A protein surface that combines a β-strand with a neighboring helix poses a mixed chemical problem: a binder has to satisfy backbone polar groups, cover nonpolar side chains and accommodate charged ones, all within a small area. Here such a site belonged to a VOC family protein from an unclassified Streptomyces, and the binder was a nanobody. All structures and effects on binding were computed, so they are plausible estimates rather than measurements.

Target sequence: MTILKTYARLWTDDLDRALPLLEQLTGEQPHLRLAFHTVGLAAIGDFLVIAGPAEERAKYSHASATVVVEDLDALQAALVSAEATITTPVTDGPTGRFLYARHADGAGVEYVEWNPELVRRLIRA

Starting nanobody, numbered sequentially rather than by an antibody scheme: QVQLVESGGGSVQAGGSLRLSCVASGDTRTIFELGWFRQAPGKEREGVAALNTIDGKTYYADSVKGRFTVSLDNAKNTVYLQMNSLKPEDTALYYCAASNVINIDLLDVENYDYWGQGTQVTVSA

A model of the two together, with the target as the first chain:
């Protein structure tokens, strides 16, 4: 249930065009990059940039944040108790397990439990 | 940056075994994929075996499945390729490669940014 990291999502057609400003503003390089189907993802500072053709990236536009949690099952139970809707069930992904939820107030969020090795490298390094 | 240094190449008769090592140094925190590639004279470099450093999953070219095993010692930042039942067609310059992007196809040469100098493997009939 512990929140380890929160990313604000950004959408673009081209990672290479989007990243330079974020590198300048955060003073950092991306710490996680994924090539996933027709989209590329890059985590930099507290941003998660989702890049691809408009139709492809639109599939991810219903969630405004990605939240890394220590225990996804405990988080899901808390969300359900708070009357959130699980819009994508627990699914295996490249960084660990994830789900999508719509909170009772309408907020859309991706919750992800990273593989412990990824947490060790990127959170607790 | 990341530096990769291969060792363990040599000459062996068909049916023999060799174990290649690749030591990674530098900023290895964000190296998510490690792979072994090979290039015979006059041929294109091809993927042989690779692993995801986060979850430990391994991937093999069909031509080496059952004969080669890739493994990682995280404490030593060293990836190994155990090559058993060697054949003359395994003769090539073997390269270690690394990527800081999580990709779908870990055996694709184009997904790798860091390369070692190569170590020669020669298998005589």
């Amino acid at each position: 249930m512990t929140i380890l990291k929160t990313y604000a999502r950004l959408w673009t057609d081209d990672l290479d065009r989007a990243l330079p400003l974020l590198e300048q503003l955060t003073g950092e390089q991306p710490h996680l990059r994924l090539a996933f189907h027709t989209v590329g993802l890059a985590a930099i500072g507290d941003f998660l940039v989702i890049a691809g053709p408009a139709e492809e990236r639109a599939k991810y536009s219903h969630a405004s944040a990605t939240v890394v949690v220590e225990d996804l099952d405990a988080l899901q139970a808390a969300l359900v108790s708070a009357e959130a809707t699980i819009t994508t069930p627990v699914t295996d992904g490249p960084t660990g397990r994830f789900l999508y939820a719509r909170h009772a107030d309408g907020a859309g969020v991706e919750y992800v439990e990273w593989n412990p090795e990824l947490v060790r490298r990127l959170i607790r390094a | 940056q990341v530096q990769l240094v291969e060792s363990g190449g040599g000459s062996v008769q068909a049916g023999g075994s060799l174990r290649l090592s690749c030591v990674a140094s530098g900023d290895t925190r964000t190296i998510f994929e490690l792979g072994w590639f090979r290039q015979a004279p006059g041929k294109e470099r091809e993927g042989v075996a690779a692993l995801n450093t986060i979850d430990g999953k391994t991937y093999y070219a069909d031509s080496v499945k059952g004969r080669f095993t890739v493994s990682l010692d995280n404490a030593k930042n060293t990836v190994y390729l155990q090559m058993n039942s060697l054949k003359p067609e395994d003769t090539a310059l073997y390269y270690c490669a690394a990527s800081n992007v999580i990709n779908i196809d870990l055996l694709d040469v184009e997904n790798y940014d860091y390369w070692g100098q190569g170590t020669q493997v020669t298998v005589s009939a």

In the starting model, the nanobody's CDR3 lay along the target strand at Arg33 to Ala35. CDR1 and CDR2 gathered around Arg121 on the target helix, and CDR1 also reached the strand. A script applied each step's changes to the incumbent, the best design up to that point.

## Step 1: F32L, D55S and I104V

Binder Phe32 rested against target Leu32 and Leu118, while Asp55 grazed target Asn115 and Ile104 grazed target Ala35 and His37. Replacing all three was predicted to be severely damaging. No reliable binding arrangement emerged. The smaller leucine may have failed to bridge strand and helix, although its effect was not isolated.

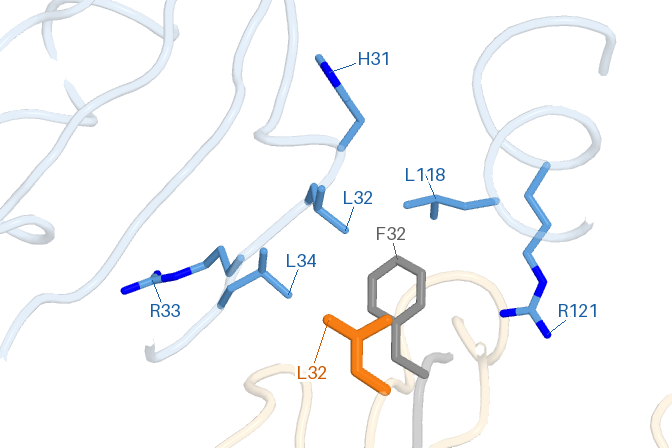
F32L near target Leu32 and Leu118, with the old side chain in gray, the new one in orange and target residues in blue. Throughout, dashed lines are the polar contacts of just the one model drawn; some don't hold up in repeat predictions, and the text doesn't count them.

## Step 2: I102T

Binder Ile102 formed main-chain hydrogen bonds with the backbone of target Arg33 and Ala35 and lay against target Leu34. The threonine variant came out far behind in the prediction and could not be placed with confidence. Threonine offers the same backbone groups, so the likely cause was a smaller, more polar side chain beside that leucine.

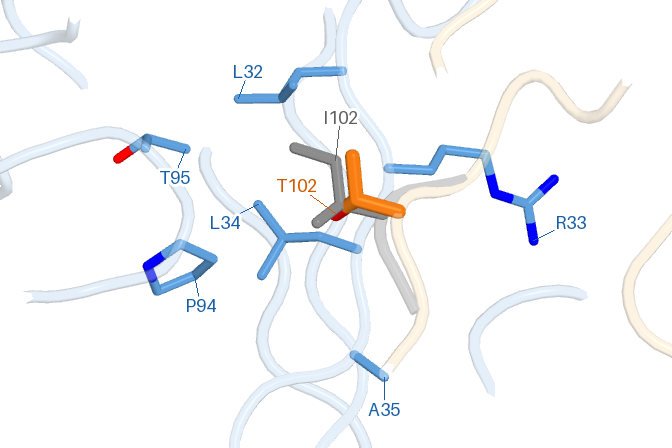
I102T beside target Arg33, Leu34 and Ala35.

## Step 3: N100W

Binder Asn100, which only brushed target Arg33, became tryptophan. The result was a poorer predicted binder. The indole made contact with target Pro30 and Arg33, so its bulk may have carried a cost that the contacts did not reveal.

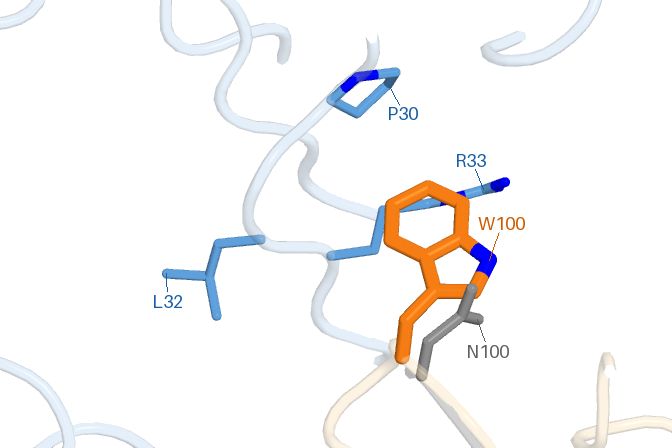
N100W with target Pro30, Leu32 and Arg33.

## Step 4: R29K, F32D and V101A

Binder Arg29 hydrogen-bonded through its backbone to target Arg121, Phe32 covered target Leu32 and Leu118, and Val101 met target Arg33 and Leu34. Together, these changes were expected to hurt greatly. The model found no dependable complex. A carboxylate between leucines was a plausible culprit, but the other changes could have contributed.

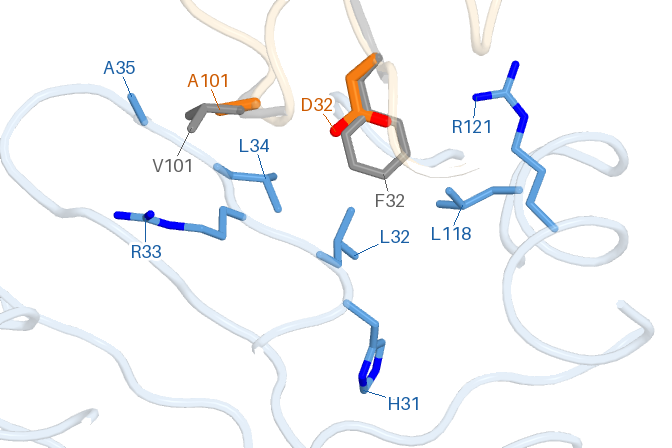
F32D and V101A, laid onto the earlier design's pose, near target Leu32, Arg33, Leu34 and Leu118.

## Step 5: N100R, I102K and I104F

Within CDR3, Ile102 paired with the target strand, while Asn100 and Ile104 touched the target only lightly. The triple variant fell far behind in the prediction, and its position on the target was uncertain. A charged lysine beside target Leu34 would fit the trouble seen with threonine, though the step could not establish that.

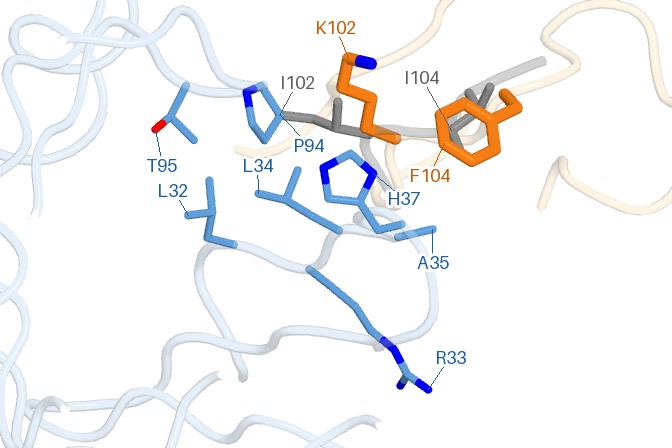
I102K and I104F near target Leu34, Ala35 and His37.

## Step 6: I31P, T53S and I54L

Binder Ile31 and Thr53 hydrogen-bonded to target Arg121, and Ile54 sat against target Asn115, Glu117, Leu118 and Arg121. The combination was predicted to be tolerated, but it did not displace the incumbent.

Pro31 now met target Leu32, Leu118 and Leu122, while binder Phe32 lost its leucine contacts. Ser53 had no lasting partner, and Leu54 kept only target Glu117. Elsewhere, binder Thr28 gained a hydrogen bond to target Arg121, as did binder Asn103 to the backbone of target Ala35. Gains and losses apparently balanced.

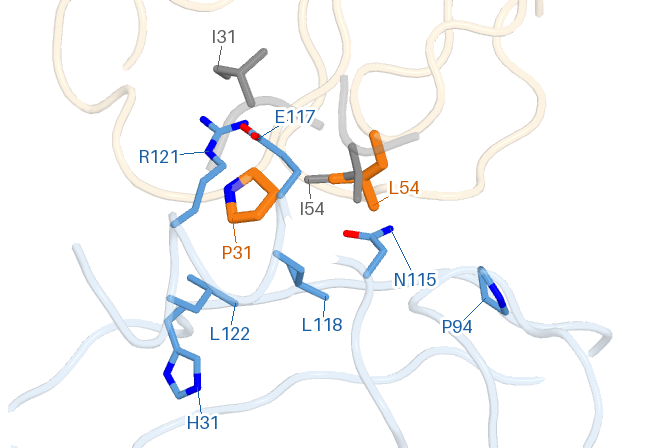
I54L and I31P with target Glu117, Leu118, Arg121 and Leu122.

## Step 7: T28E, D55L and I102T

Binder Thr28 and Asp55 skimmed target Arg121 and Asn115, respectively, and Ile102 held the strand. Changing them gave a much poorer predicted binder, with no trustworthy placement. I102T had produced a similar result alone, and its companions did not rescue it.

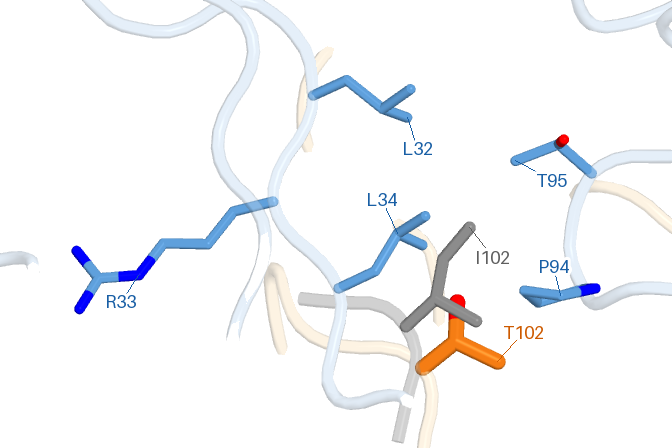
I102T among target Leu34, Pro94 and Thr95.

## Step 8: I102M

Binder Ile102, lying against target Leu34, became methionine. This change was expected to help, and the variant became the incumbent. Met102 preserved both that contact and the backbone pairing with target Arg33 and Ala35, so the contacts alone did not explain the gain. A flexible, unbranched chain may have fitted more comfortably while supplying the nonpolar character that threonine and lysine lacked.

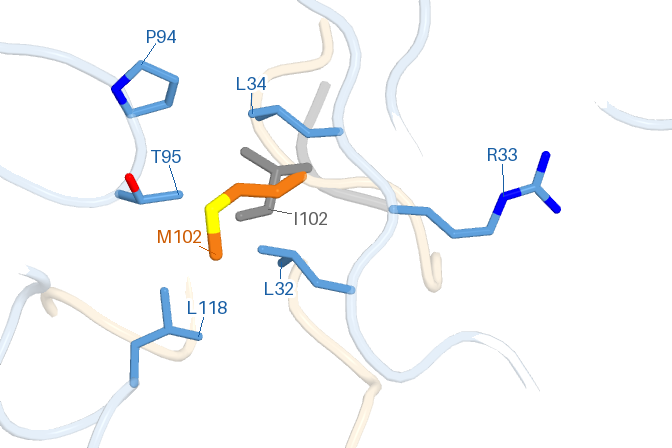
I102M near target Leu34, Pro94, Thr95 and Leu118.

## Step 9: D55N, N103H and I104E

In the new incumbent, binder Asn103 hydrogen-bonded to the backbone of target Ala35 and leaned on Pro94. Binder Asp55 and Ile104 made glancing contact with target Asn115 and Ala35, respectively. The variant came out ahead in the prediction, and all three changes were carried forward.

Glu104 lay against target Phe36 and His37 and hydrogen-bonded to the histidine's backbone and side chain. Binder His103 and Asn55 made only faint contacts, while Arg29 settled against target Arg121. The glutamate's polar reach was an attractive explanation, although it was never tested alone.

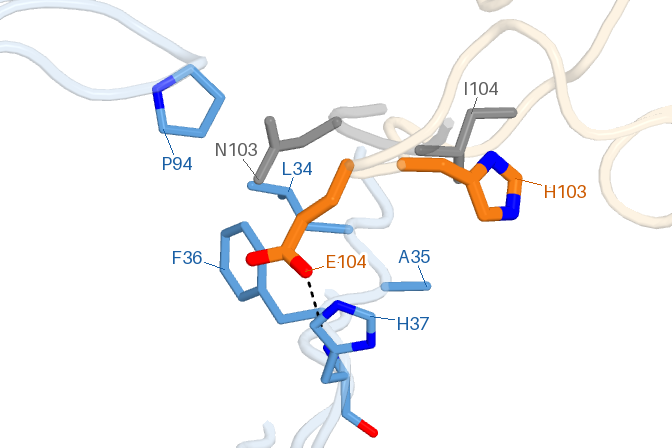
I104E and N103H with target Ala35, Phe36, His37 and Pro94.

## Step 10: T53W

Binder Thr53 engaged target Arg121 through both backbone and hydroxyl. Tryptophan here was predicted to be damaging. It lay against the arginine without those hydrogen bonds, and binder Arg29 lost its packing on the same residue. The ring probably disturbed this polar cluster without the compensation that had accompanied serine in step 6.

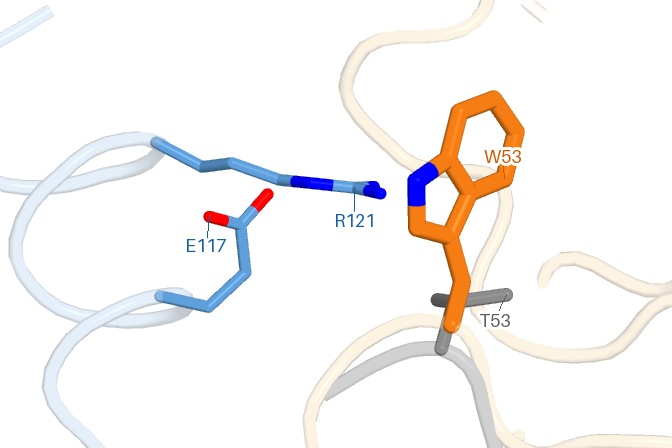
T53W beside target Glu117 and Arg121.

## Step 11: Y112M

Binder Tyr112, in CDR3, had no persistent contact with the target. Methionine left the prediction essentially level, and the incumbent stayed. The new side chain likewise made no lasting contact, consistent with a position outside the interface.

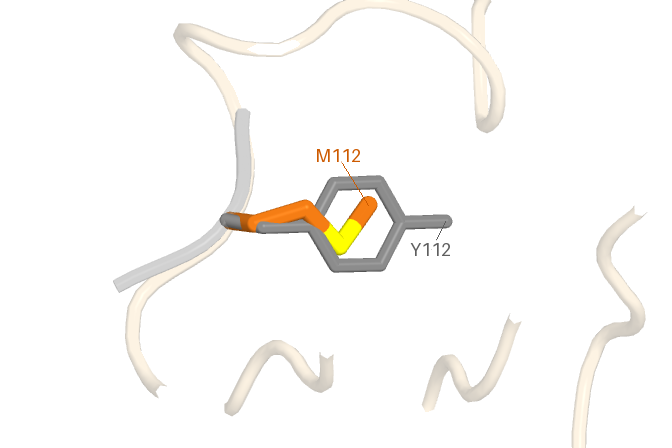
Y112M, with no target residue close enough to be drawn.

## Step 12: I31Q, N52F and H103M

The backbone of binder Ile31 bonded to target Arg121, while Asn52 and His103 just reached target Pro94 and Ala35, respectively. These changes were expected to hurt substantially. Gln31 kept the backbone bond and Met103 rested on target Ala35, but Phe52 found no steady partner, and binder Ile54 lost target Asn115, Leu118 and Arg121. CDR2 may have shifted away from the helix, though which change was responsible remained unclear.

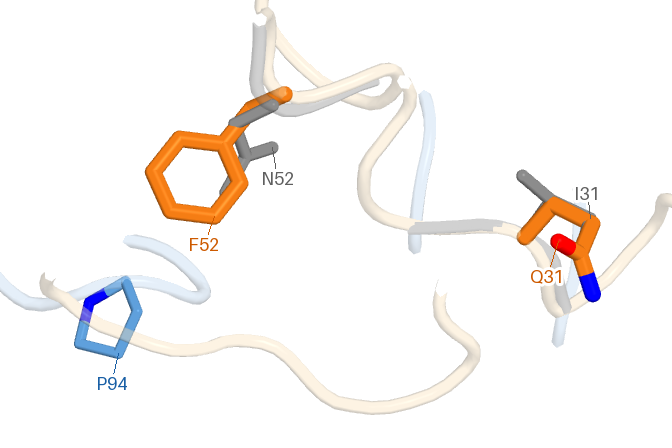
I31Q and N52F with target Pro94.

## Step 13: T28V, T53V and N55G

Binder Thr53 hydrogen-bonded to target Arg121, which Thr28 merely grazed, and Asn55 brushed target Pro94 and Asn115. The variant was a far poorer predicted binder. Val53 scarcely reached the arginine, Val28 had no stable contact and Gly55 remained marginal. Binder Arg29 and Val101 also lost packing against target Arg121 and Ala35, respectively. Valine resembles threonine without its hydroxyl, which suggested a role for that group, but glycine could also have loosened the loop.

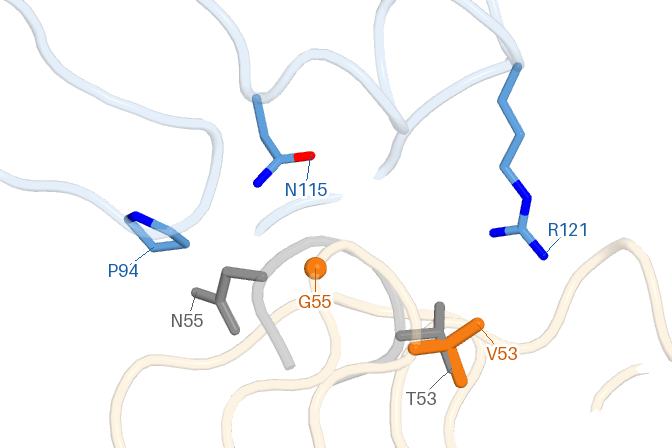
T53V and N55G near target Pro94, Asn115 and Arg121.

## Step 14: L34M, V101T and Y112M

The binder's own Leu34 and Tyr112 had no steady target partners, whereas Val101 lay across target Arg33, Leu34 and Ala35. This set was predicted to be advantageous and gave the new incumbent. Thr101 retained the same neighbors, and neither methionine engaged the target, leaving the gain unexplained by contacts. Since Y112M alone had been neutral, the benefit presumably involved at least one of the other changes.

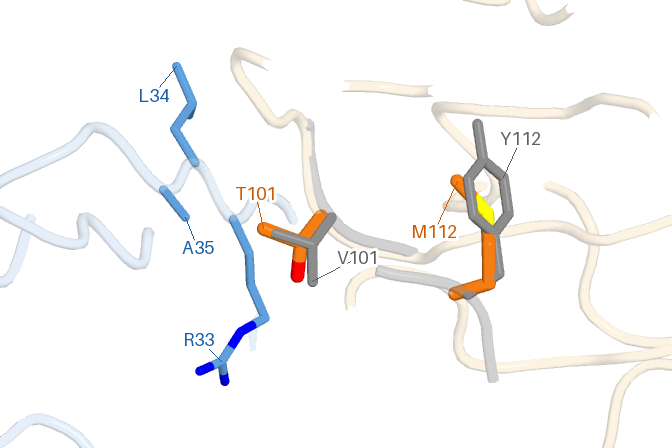
V101T and Y112M, with target Arg33, Leu34 and Ala35.

## Step 15: T30Y, N100Q and E104D

Binder Thr30 touched target His31, Asn100 skimmed target Arg33, and Glu104 contacted target Phe36 and bonded to His37. The variant came out about even in the prediction and was not adopted. Tyr30 additionally reached target Leu122, Gln100 stayed peripheral, and the shorter Asp104 kept target Phe36 but lost the bonds to His37. The added contact may have offset that loss.

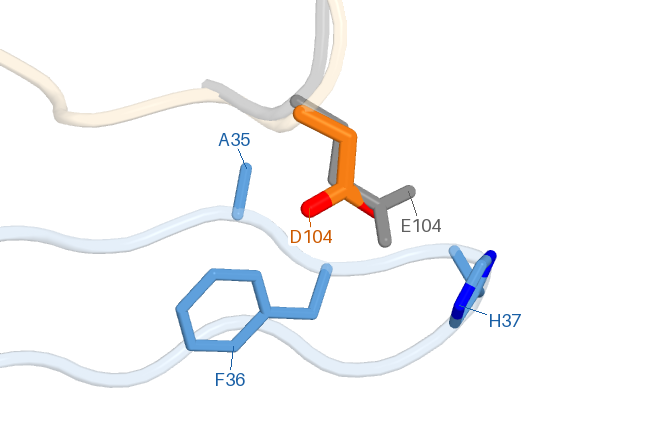
E104D beside target Ala35, Phe36 and His37.

## The resulting design and the target's preferences

The best design overall was that of step 14, a far better predicted binder than the starting nanobody. It carried L34M, D55N, V101T, I102M, N103H, I104E and Y112M.

Final sequence: QVQLVESGGGSVQAGGSLRLSCVASGDTRTIFEMGWFRQAPGKEREGVAALNTINGKTYYADSVKGRFTVSLDNAKNTVYLQMNSLKPEDTALYYCAASNTMHEDLLDVENMDYWGQGTQVTVSA

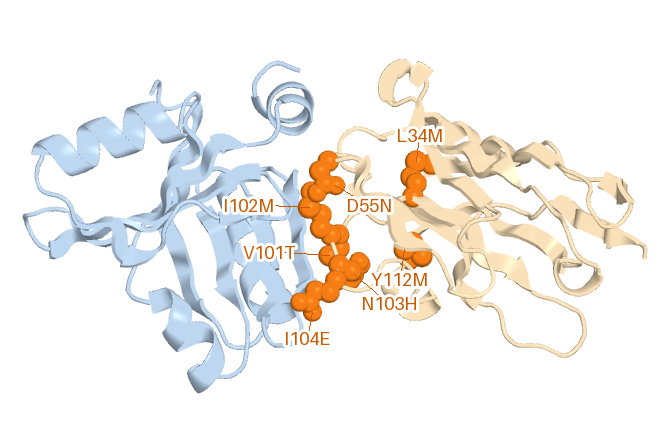
The whole final complex, with the target in pale blue, the binder in pale orange and side chains that differ from the start as orange spheres.

The predictions favored a binder that paired its CDR3 backbone with target Arg33 and Ala35 and presented a nonpolar side chain at position 102. Methionine, the only change to help in isolation, met target Leu34, Pro94 and Thr95 in the final model. A small branched residue, valine or threonine, suited binder position 101. Glutamate at 104 was long enough to bond with target His37, although aspartate was tolerated alongside other changes.

At the helix, the favored design surrounded target Arg121 with hydrogen bonds from the backbones of binder Arg29, Ile31 and Thr53, the Thr53 hydroxyl and framework Asn74. Binder Phe32 supplied nonpolar cover for target Leu32 and Leu118, and Ile54 lay along the helix. The predictions argued most directly against threonine at binder position 102 and tryptophan at 53 or 100. With less certainty, because other changes accompanied them, they also disfavored charge at 32 or 102 and substitutions that drew CDR2 away from target Arg121.